The site on this STAS domain-containing protein from Cellulomonas poses a mixed chemical problem: a binder must cover nonpolar helical surface while accommodating the serines, exposed backbone and acidic loops around it. The binder is a nanobody of 123 residues. All structures and outcomes here reflect a computational model's view of the interface, and none is a laboratory result.

Target sequence: MTSLSAGDGAGLIRADHAAPHRLVMSGEVDLAVVSTLRRELGVDDDPVRLAQALDGVDEVDMTEVTFADSSALGVIGALVLARQRAGVAPLRVVGAGMPVRSVLEISGMAAFLDLR

Starting binder sequence: QVQLVESGGGLVQAGGSLRLSCAASGRTFSTSVMAWFRQAPGKEREFVAAVWGGGFTNYADSVKGRFTISRDNAKNTVFLQMNSLKPEDTAVYYCAAIDLGPGRRGTGIAVYWGQGTQVTVSS

Predicted complex (target, then binder):
């Protein structure tokens, strides 16, 4: 039995080396990608701890994203809540395609974002 | 093929509680955003609560602290626990599954709706 899923085209979440306040998402961002991020940051499933580990991030770049499920978008949600509690400017989300924008709007999260 | 079936609605006194269930079939929705919306007569459908993959949840301001959304992925089911109900919570409640469009690289969004369940809160 051979998996048709190509892990090499799979998603990635990483800090932009030139601008560490930016979180870059690319490819197919799903639960496995989010789990890898949590493992690299040494955090559990708690969205508050994830947001704390990503302290300083004020922008998420989704320009290269080709697929995102609710696990991927939940990372954005965690950052939104943390920034609301801290009373700082809304998180910027750059390059989100139409499907992602629509999910964020329907779910009520877009009202707390700066979608570019 | 895809079906979302709500249950648990009914008539309840103000201050009371209800628990809504939404059973999904035709595919699994463990990586979808599962949500509840509601629509009172003469009003637009409004967002109530959502649960995301990974367990993140968010709520409309009007229900925060009173309603709790949860999901059971093994049963492909989402729940809405509604406490401290008020007459203004009276509405038809709809379950929704929100996903990217057909295929992993689809350019659209798919929203699957249930048929709704009536919740009536009497004063």
């Amino acid at each position: 039995m051979t998996s048709l899923s190509a892990g090499d085209g799979a998603g990635l979440i990483r800090a932009d080396h030139a601008a560490p306040h930016r979180l870059v998402m690319s490819g197919e961002v799903d639960l496995a990608v989010v789990s890898t991020l949590r493992r690299e940051l040494g955090v559990d499933d708690d969205p508050v701890r994830l947001a704390q580990a990503l302290d300083g991030v004020d922008e998420v770049d989704m320009t290269e994203v080709t697929f995102a499920d609710s696990s991927a978008l939940g990372v954005i949600g965690a950052l939104v809540l943390a920034r609301q509690r801290a009373g700082v400017a809304p998180l910027r989300v750059v390059g989100a395609g139409m499907p992602v924008r629509s999910v964020l709007e329907i779910s009520g999260m877009a009202a707390f974002l700066d979608l570019r | 093929q895809v079906q979302l079936v709500e249950s648990g609605g009914g008539l309840v006194q103000a201050g009371g509680s209800l628990r809504l269930s939404c059973a999904a079939s035709g595919r699994t929705f463990s990586t979808s955003v599962m949500a509840w919306f509601r629509q009172a007569p003469g009003k637009e459908r409004e967002f109530v609560a959502a649960v995301w993959g990974g367990g993140f949840t968010n709520y409309a301001d009007s229900v925060k602290g009173r309603f709790t959304i949860s999901r059971d992925n093994a049963k492909n089911t989402v729940f809405l626990q509604m406490n401290s109900l008020k007459p203004e919570d009276t509405a038809v409640y709809y379950c929704a599954a929100i996903d990217l469009g057909p295929g992993r690289r689809g350019t659209g969004i798919a929203v699957y709706w249930g048929q709704g369940t009536q919740v009536t809160v009497s004063s």

Numbering is sequential along each chain and follows no antibody scheme. Each variant is compared with the parent sequence, the best design up to that point.

With T31V in CDR1 and L100F in CDR3, the binder is predicted to underperform the parent sequence. In the parent, T31 rests on target D69 and hydrogen-bonds to target S70, while L100 lies against target F67, A68 and P99. The variant has no reliable pose, so neither the lost hydroxyl nor the added ring can be singled out.

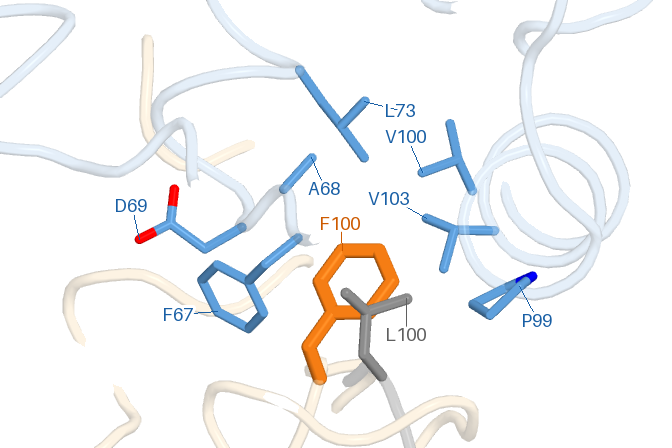
Binder L100F near target F67, A68 and P99, with the old side chain gray, the new one orange and target residues blue. In every panel, a dashed line is a polar contact in that particular model; the discussion ignores those that don't recur across predictions.

T31S, N58L in CDR2 and I109G in CDR3 are together predicted to reduce affinity sharply. Binder N58 originally hydrogen-bonds to the backbone of target S107, and I109 covers target S102 and V103. Leucine cannot make that side-chain bond and glycine offers no side chain for packing, but the uncertain placement leaves the cause open.

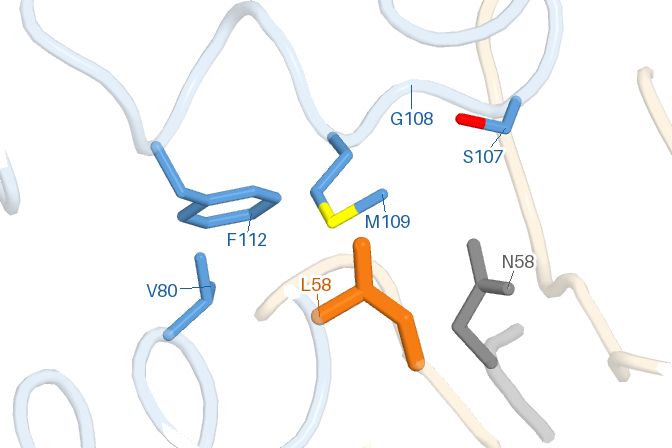
Binder N58L near target S107, G108, M109 and F112.

The variant combining F56Y in CDR2 with L100F is expected to be a much weaker binder. The parent's F56 sits on target G77, L81 and M109, a nonpolar patch where a hydroxyl might lack a partner. No dependable complex emerges to separate this possibility from an effect at position 100.

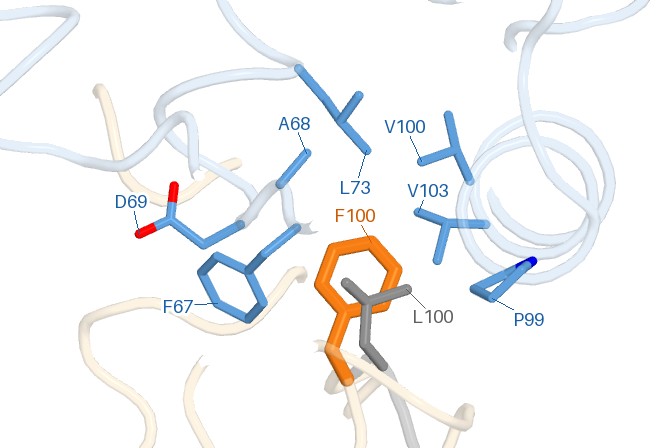
Binder L100F beside target F67, A68, L73 and P99.

Tested alone, I109S should come out behind the parent sequence. The model cannot place this variant with confidence, but a small polar serine probably fails to replace the hydrocarbon that isoleucine lays over target S102 and V103.

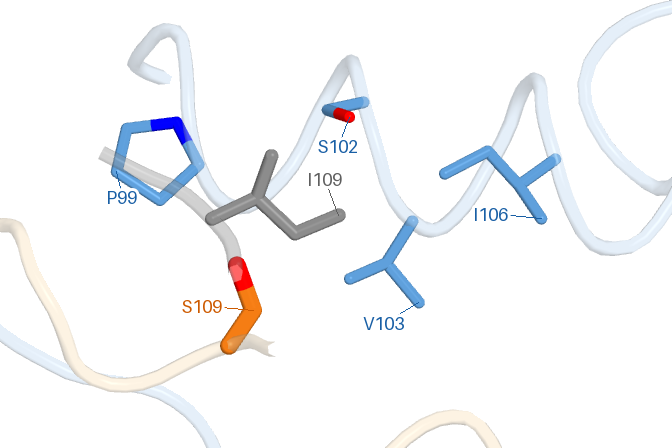
Binder I109S near target P99, S102, V103 and I106.

When G53L and F56G modify CDR2 and T107I modifies CDR3, predicted affinity falls steeply. In the parent, the G53 backbone hydrogen-bonds to target S70, and T107 only grazes target P99. Crowding near the serine and loss of the F56 ring are both plausible causes, though the pose is unresolved.

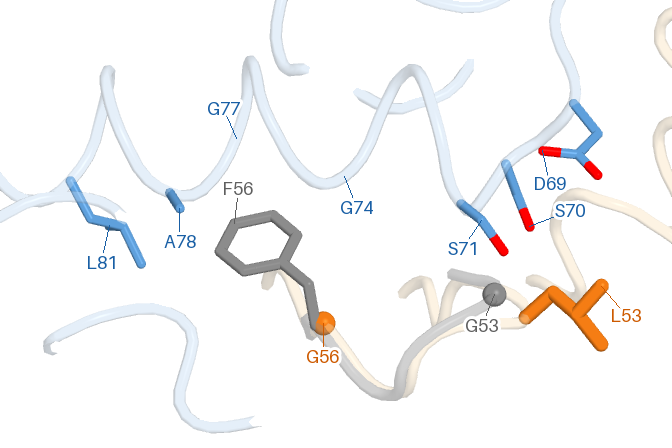
Binder F56G and G53L, laid onto the parent's pose, near target S70, G77 and L81.

Assessed together, W52F in CDR2, L100F and T107R yield a binder predicted to outperform the parent sequence. Binder F52 keeps tryptophan's contacts with target S70, L73, S107 and M109 but releases V103. Binder F100 picks up target V103 and V100, keeping A68 and P99 while leaving F67. Binder R107 finds no stable partner, and I109 gains target P99. The smaller ring at 52 may leave room for the larger at 100, although no replacement is isolated. All three are carried forward.

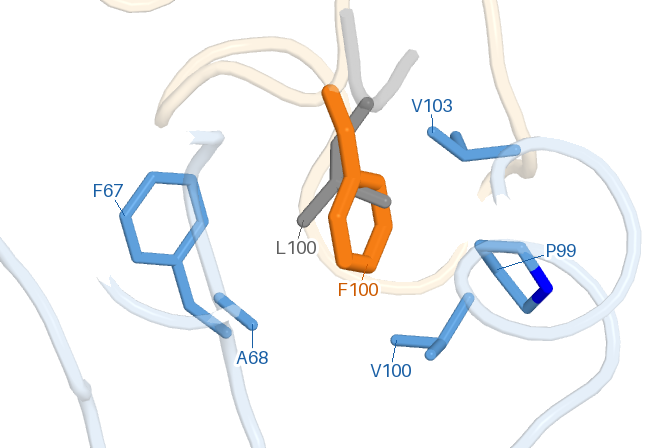
Binder L100F among target F67, A68, P99, V100 and V103.

F52N, I98L in CDR3 and F100D are predicted to lower affinity greatly, and the complex is poorly defined. Two rings that cover largely nonpolar surface become polar or charged, which probably makes burial costly. The replacement of binder I98 also reshapes a side chain that rests on target V103 and I106.

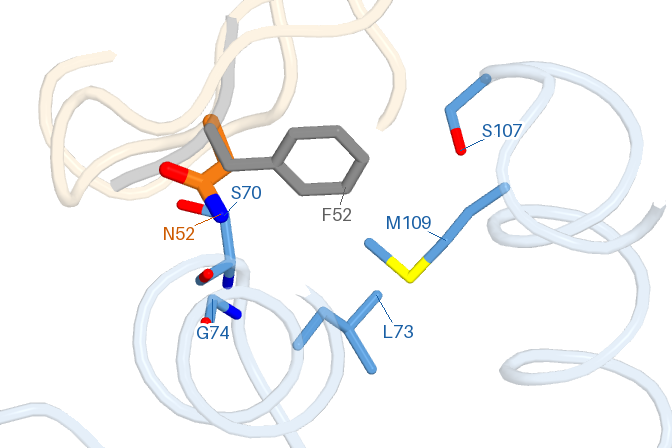
Binder F52N, laid onto the parent's pose, near target L73, S107 and M109.

The variant with N58L and, in CDR3, G103W is a stronger binder in the model. Binder L58 trades hydrogen bonds to the backbone of target S107 and G108 for packing against G108, M109 and F112. Where glycine made no lasting contact, binder W103 spreads over target T66, F67, A68, P99 and V100. Binder R104 gains a salt bridge to target D30 and contact with F67, while I109 leaves target S102. Added nonpolar burial plausibly explains the gain, without crediting either replacement alone. Both join the parent sequence.

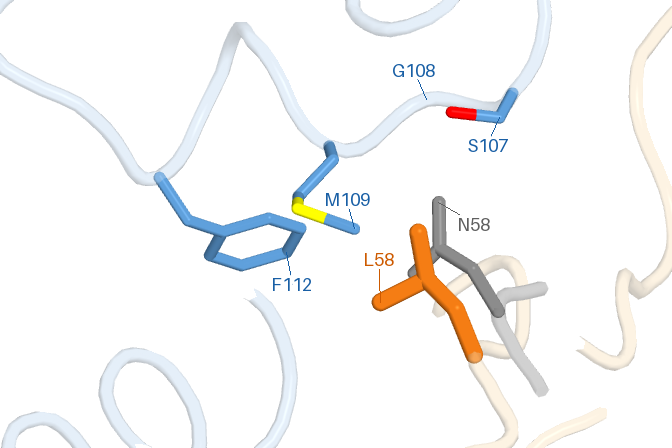
Binder N58L beside target S107, G108, M109 and F112.

S30P in CDR1, with F52Q and G54S in CDR2, should finish far behind the parent sequence. Binder S30 has no steady partner and G54 merely brushes target R38, D45 and P47, whereas F52 lies on target L73, S107 and M109. Losing that ring is a likely cause, but without a trustworthy pose, altered loop shape is also possible.

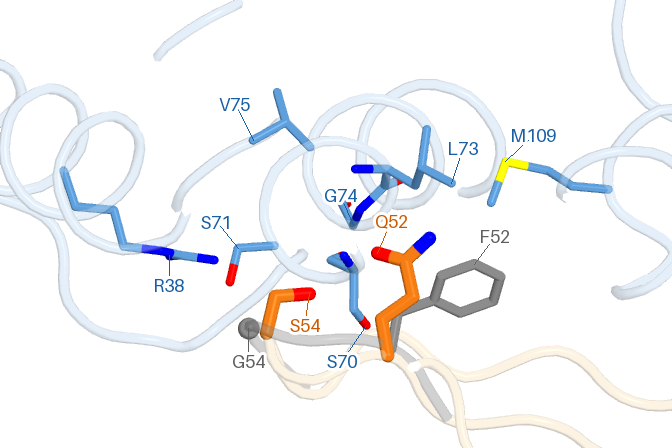
Binder F52Q and G54S, laid onto the parent's pose, near target R38, L73 and M109.

With F100Y as the only replacement, computed affinity drops markedly. The parent's F100 is now surrounded by target F67, A68, D69, S70, L73 and V103. The variant's placement is uncertain, but this enclosure probably offers neither room nor a suitable partner for the added hydroxyl.

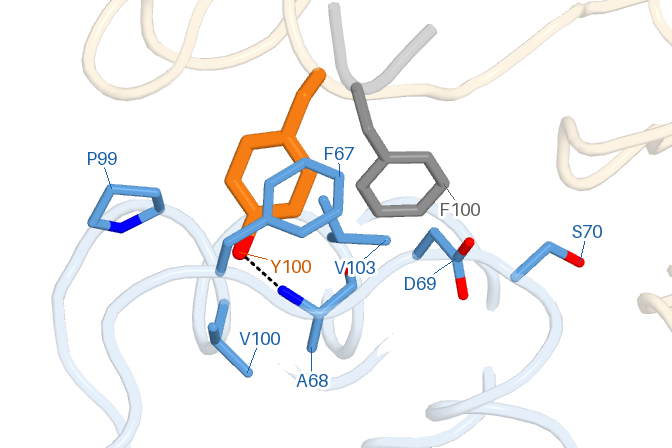
Binder F100Y near target F67, A68, D69, S70 and V103.

The binder carrying G53D is predicted to underperform the parent sequence. Binder D53 keeps a backbone hydrogen bond to target S70, presses against it and adds a bond to target S71. However, both position 53 and binder T31 lose their backbone-to-backbone bonds with S70, suggesting that a side chain here disturbs the close approach glycine allows.

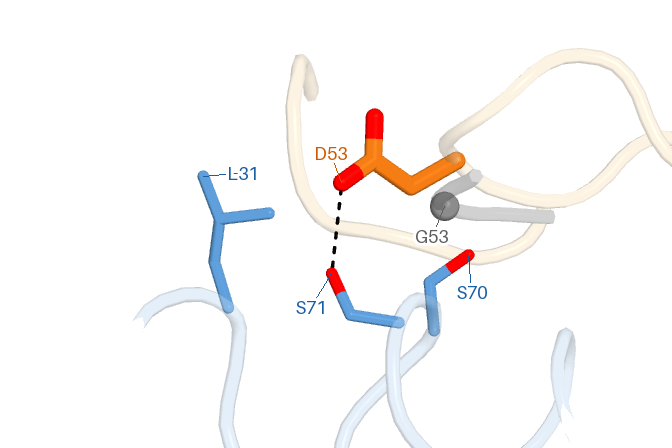
Binder G53D beside target S70 and S71.

F100L, compared with the parent sequence, is predicted to enhance affinity. Leucine retains target D69, L73 and V103 and gives up F67, A68 and S70, while binder I109 regains target S102. With binder W103 already covering target F67 and A68, the smaller side chain may relieve crowding. This return to the starting residue is kept.

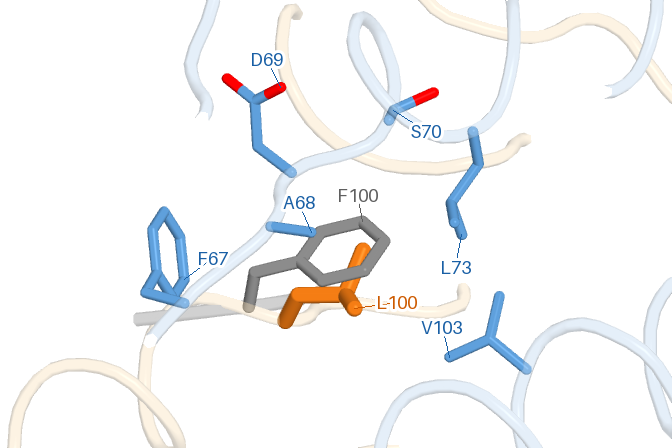
Binder F100L among target D69, L73 and V103.

The variant with G53L, G54V and, in CDR3, R104H is modelled as a far weaker binder, with no convincing pose. It adds bulk at two glycines near target S70 and S71. Histidine, shorter and mostly neutral, is also unlikely to sustain binder R104's salt bridges to target E28 and D30. Either effect could contribute.

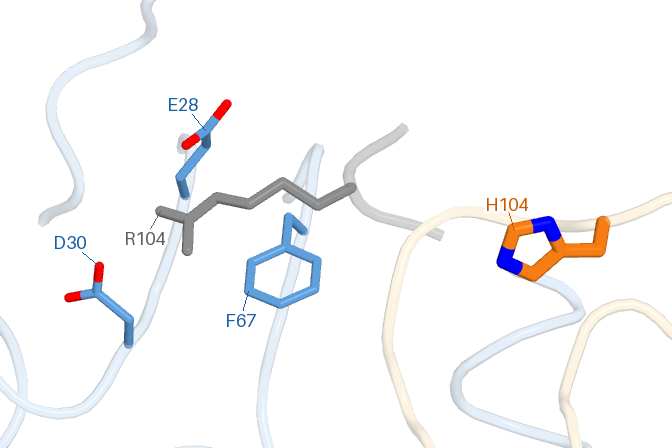
Binder R104H, laid onto the parent's pose, near target E28, D30 and F67.

F52V with I98A should rank far below the parent sequence. Binder V52 keeps target L73 but loses G74, S107 and M109, while A98 still touches target V103 and I106. Binder V33 gains target I106 and S107, and binder A35 gains I106, yet binder T31, S32 and G53 all lose backbone bonds to target S70. The binder seems to shift into the vacated space at the expense of those bonds.

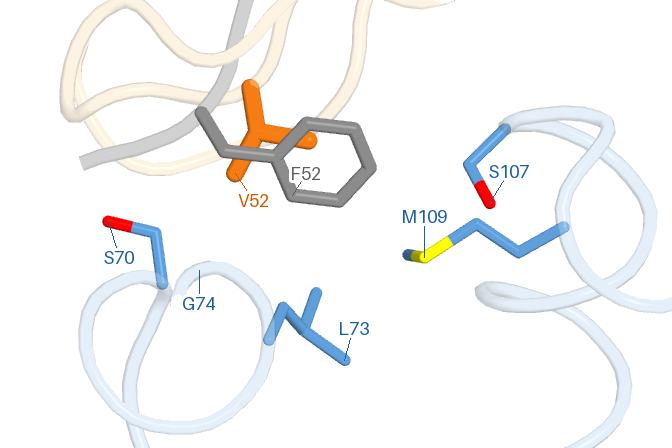
Binder F52V near target L73, G74, S107 and M109.

When T31N and L100F are introduced, predicted affinity falls. Binder N31 loses the backbone bond to target S70 and scarcely reaches it. Binder F100 recovers target F67, A68 and S70, and framework F47 gains target G108, but binder I109 loses target P99 and S102. The result agrees with the isolated preference for leucine at 100, leaving the share of T31N unknown.

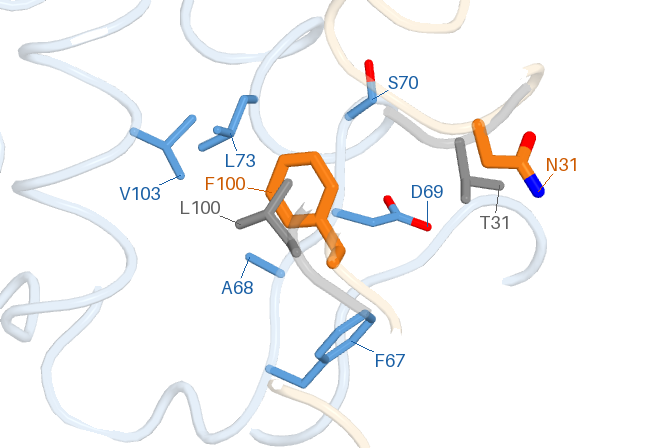
Binder L100F and T31N near target D69, S70, L73 and V103.

Assessed as a set, L58F, I98L and I109N are expected to underperform the parent sequence. Binder F58 adds target L81, L98 keeps isoleucine's partners, and binder F52 and L100 gain target S70. Binder N109 hydrogen-bonds to target S102 and the P99 backbone but abandons V103. The new bonds may not repay the lost nonpolar cover, consistent with I109S, though the other replacements could contribute.

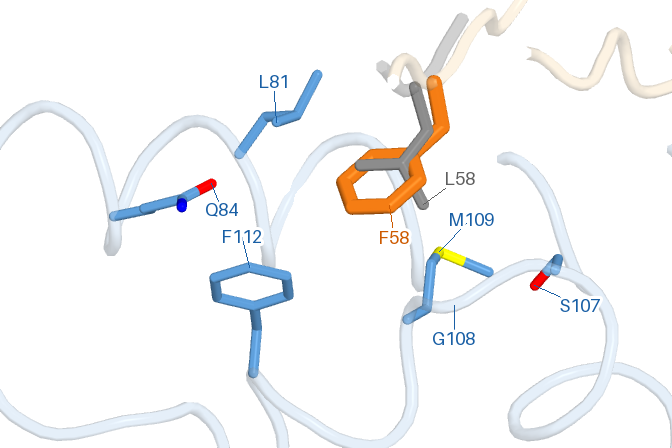
Binder L58F beside target L81, G108, M109 and F112.

I98V alone is predicted to reduce affinity. Valine, one carbon smaller, keeps target V103 but loses I106. It probably underfills this space, since alanine reached both residues only in an apparently shifted, much poorer complex.

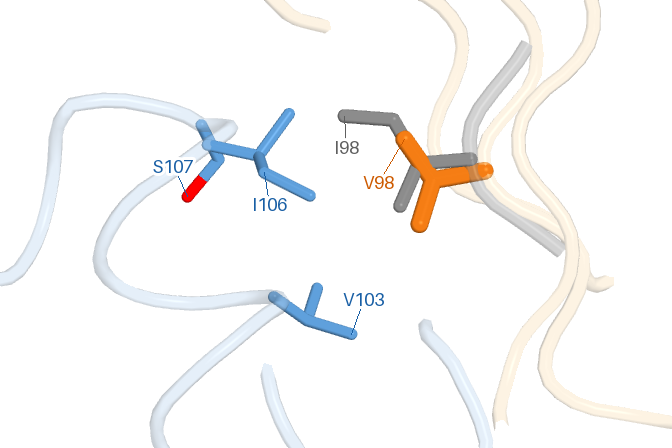
Binder I98V near target V103, I106 and S107.

The best design overall carries W52F, N58L, G103W and T107R, with leucine restored at 100. It is predicted to bind far better than the start, with a confidently modelled interface.

Final binder sequence: QVQLVESGGGLVQAGGSLRLSCAASGRTFSTSVMAWFRQAPGKEREFVAAVFGGGFTLYADSVKGRFTISRDNAKNTVFLQMNSLKPEDTAVYYCAAIDLGPWRRGRGIAVYWGQGTQVTVSS

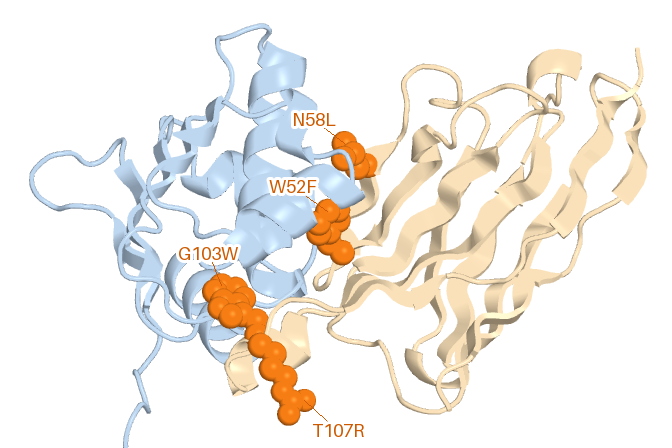
The final complex, with the target pale blue, the binder pale orange and side chains that differ from the start as orange spheres.

The predictions favor closely fitted nonpolar side chains over this target's helices. These are binder F52 and F56 around target L73, L81 and M109, binder L58 against target M109 and F112, and isoleucines at binder 98 and 109 over target V103. Binder W103 covers the target's T66 to A68 loop, and beside it leucine is preferred to phenylalanine at binder 100. The polar anchors are backbone bonds from binder T31, S32 and G53 to target S70, and salt bridges from binder R104 to target E28 and D30.

The predictions disfavor a side chain at binder 53, tyrosine at 100, valine at 98 and serine at 109. Small or polar residues at binder 52 also fare poorly, though only combined variants test them. Extra contacts alone do not ensure a better predicted binder, particularly when they displace the bonds to target S70.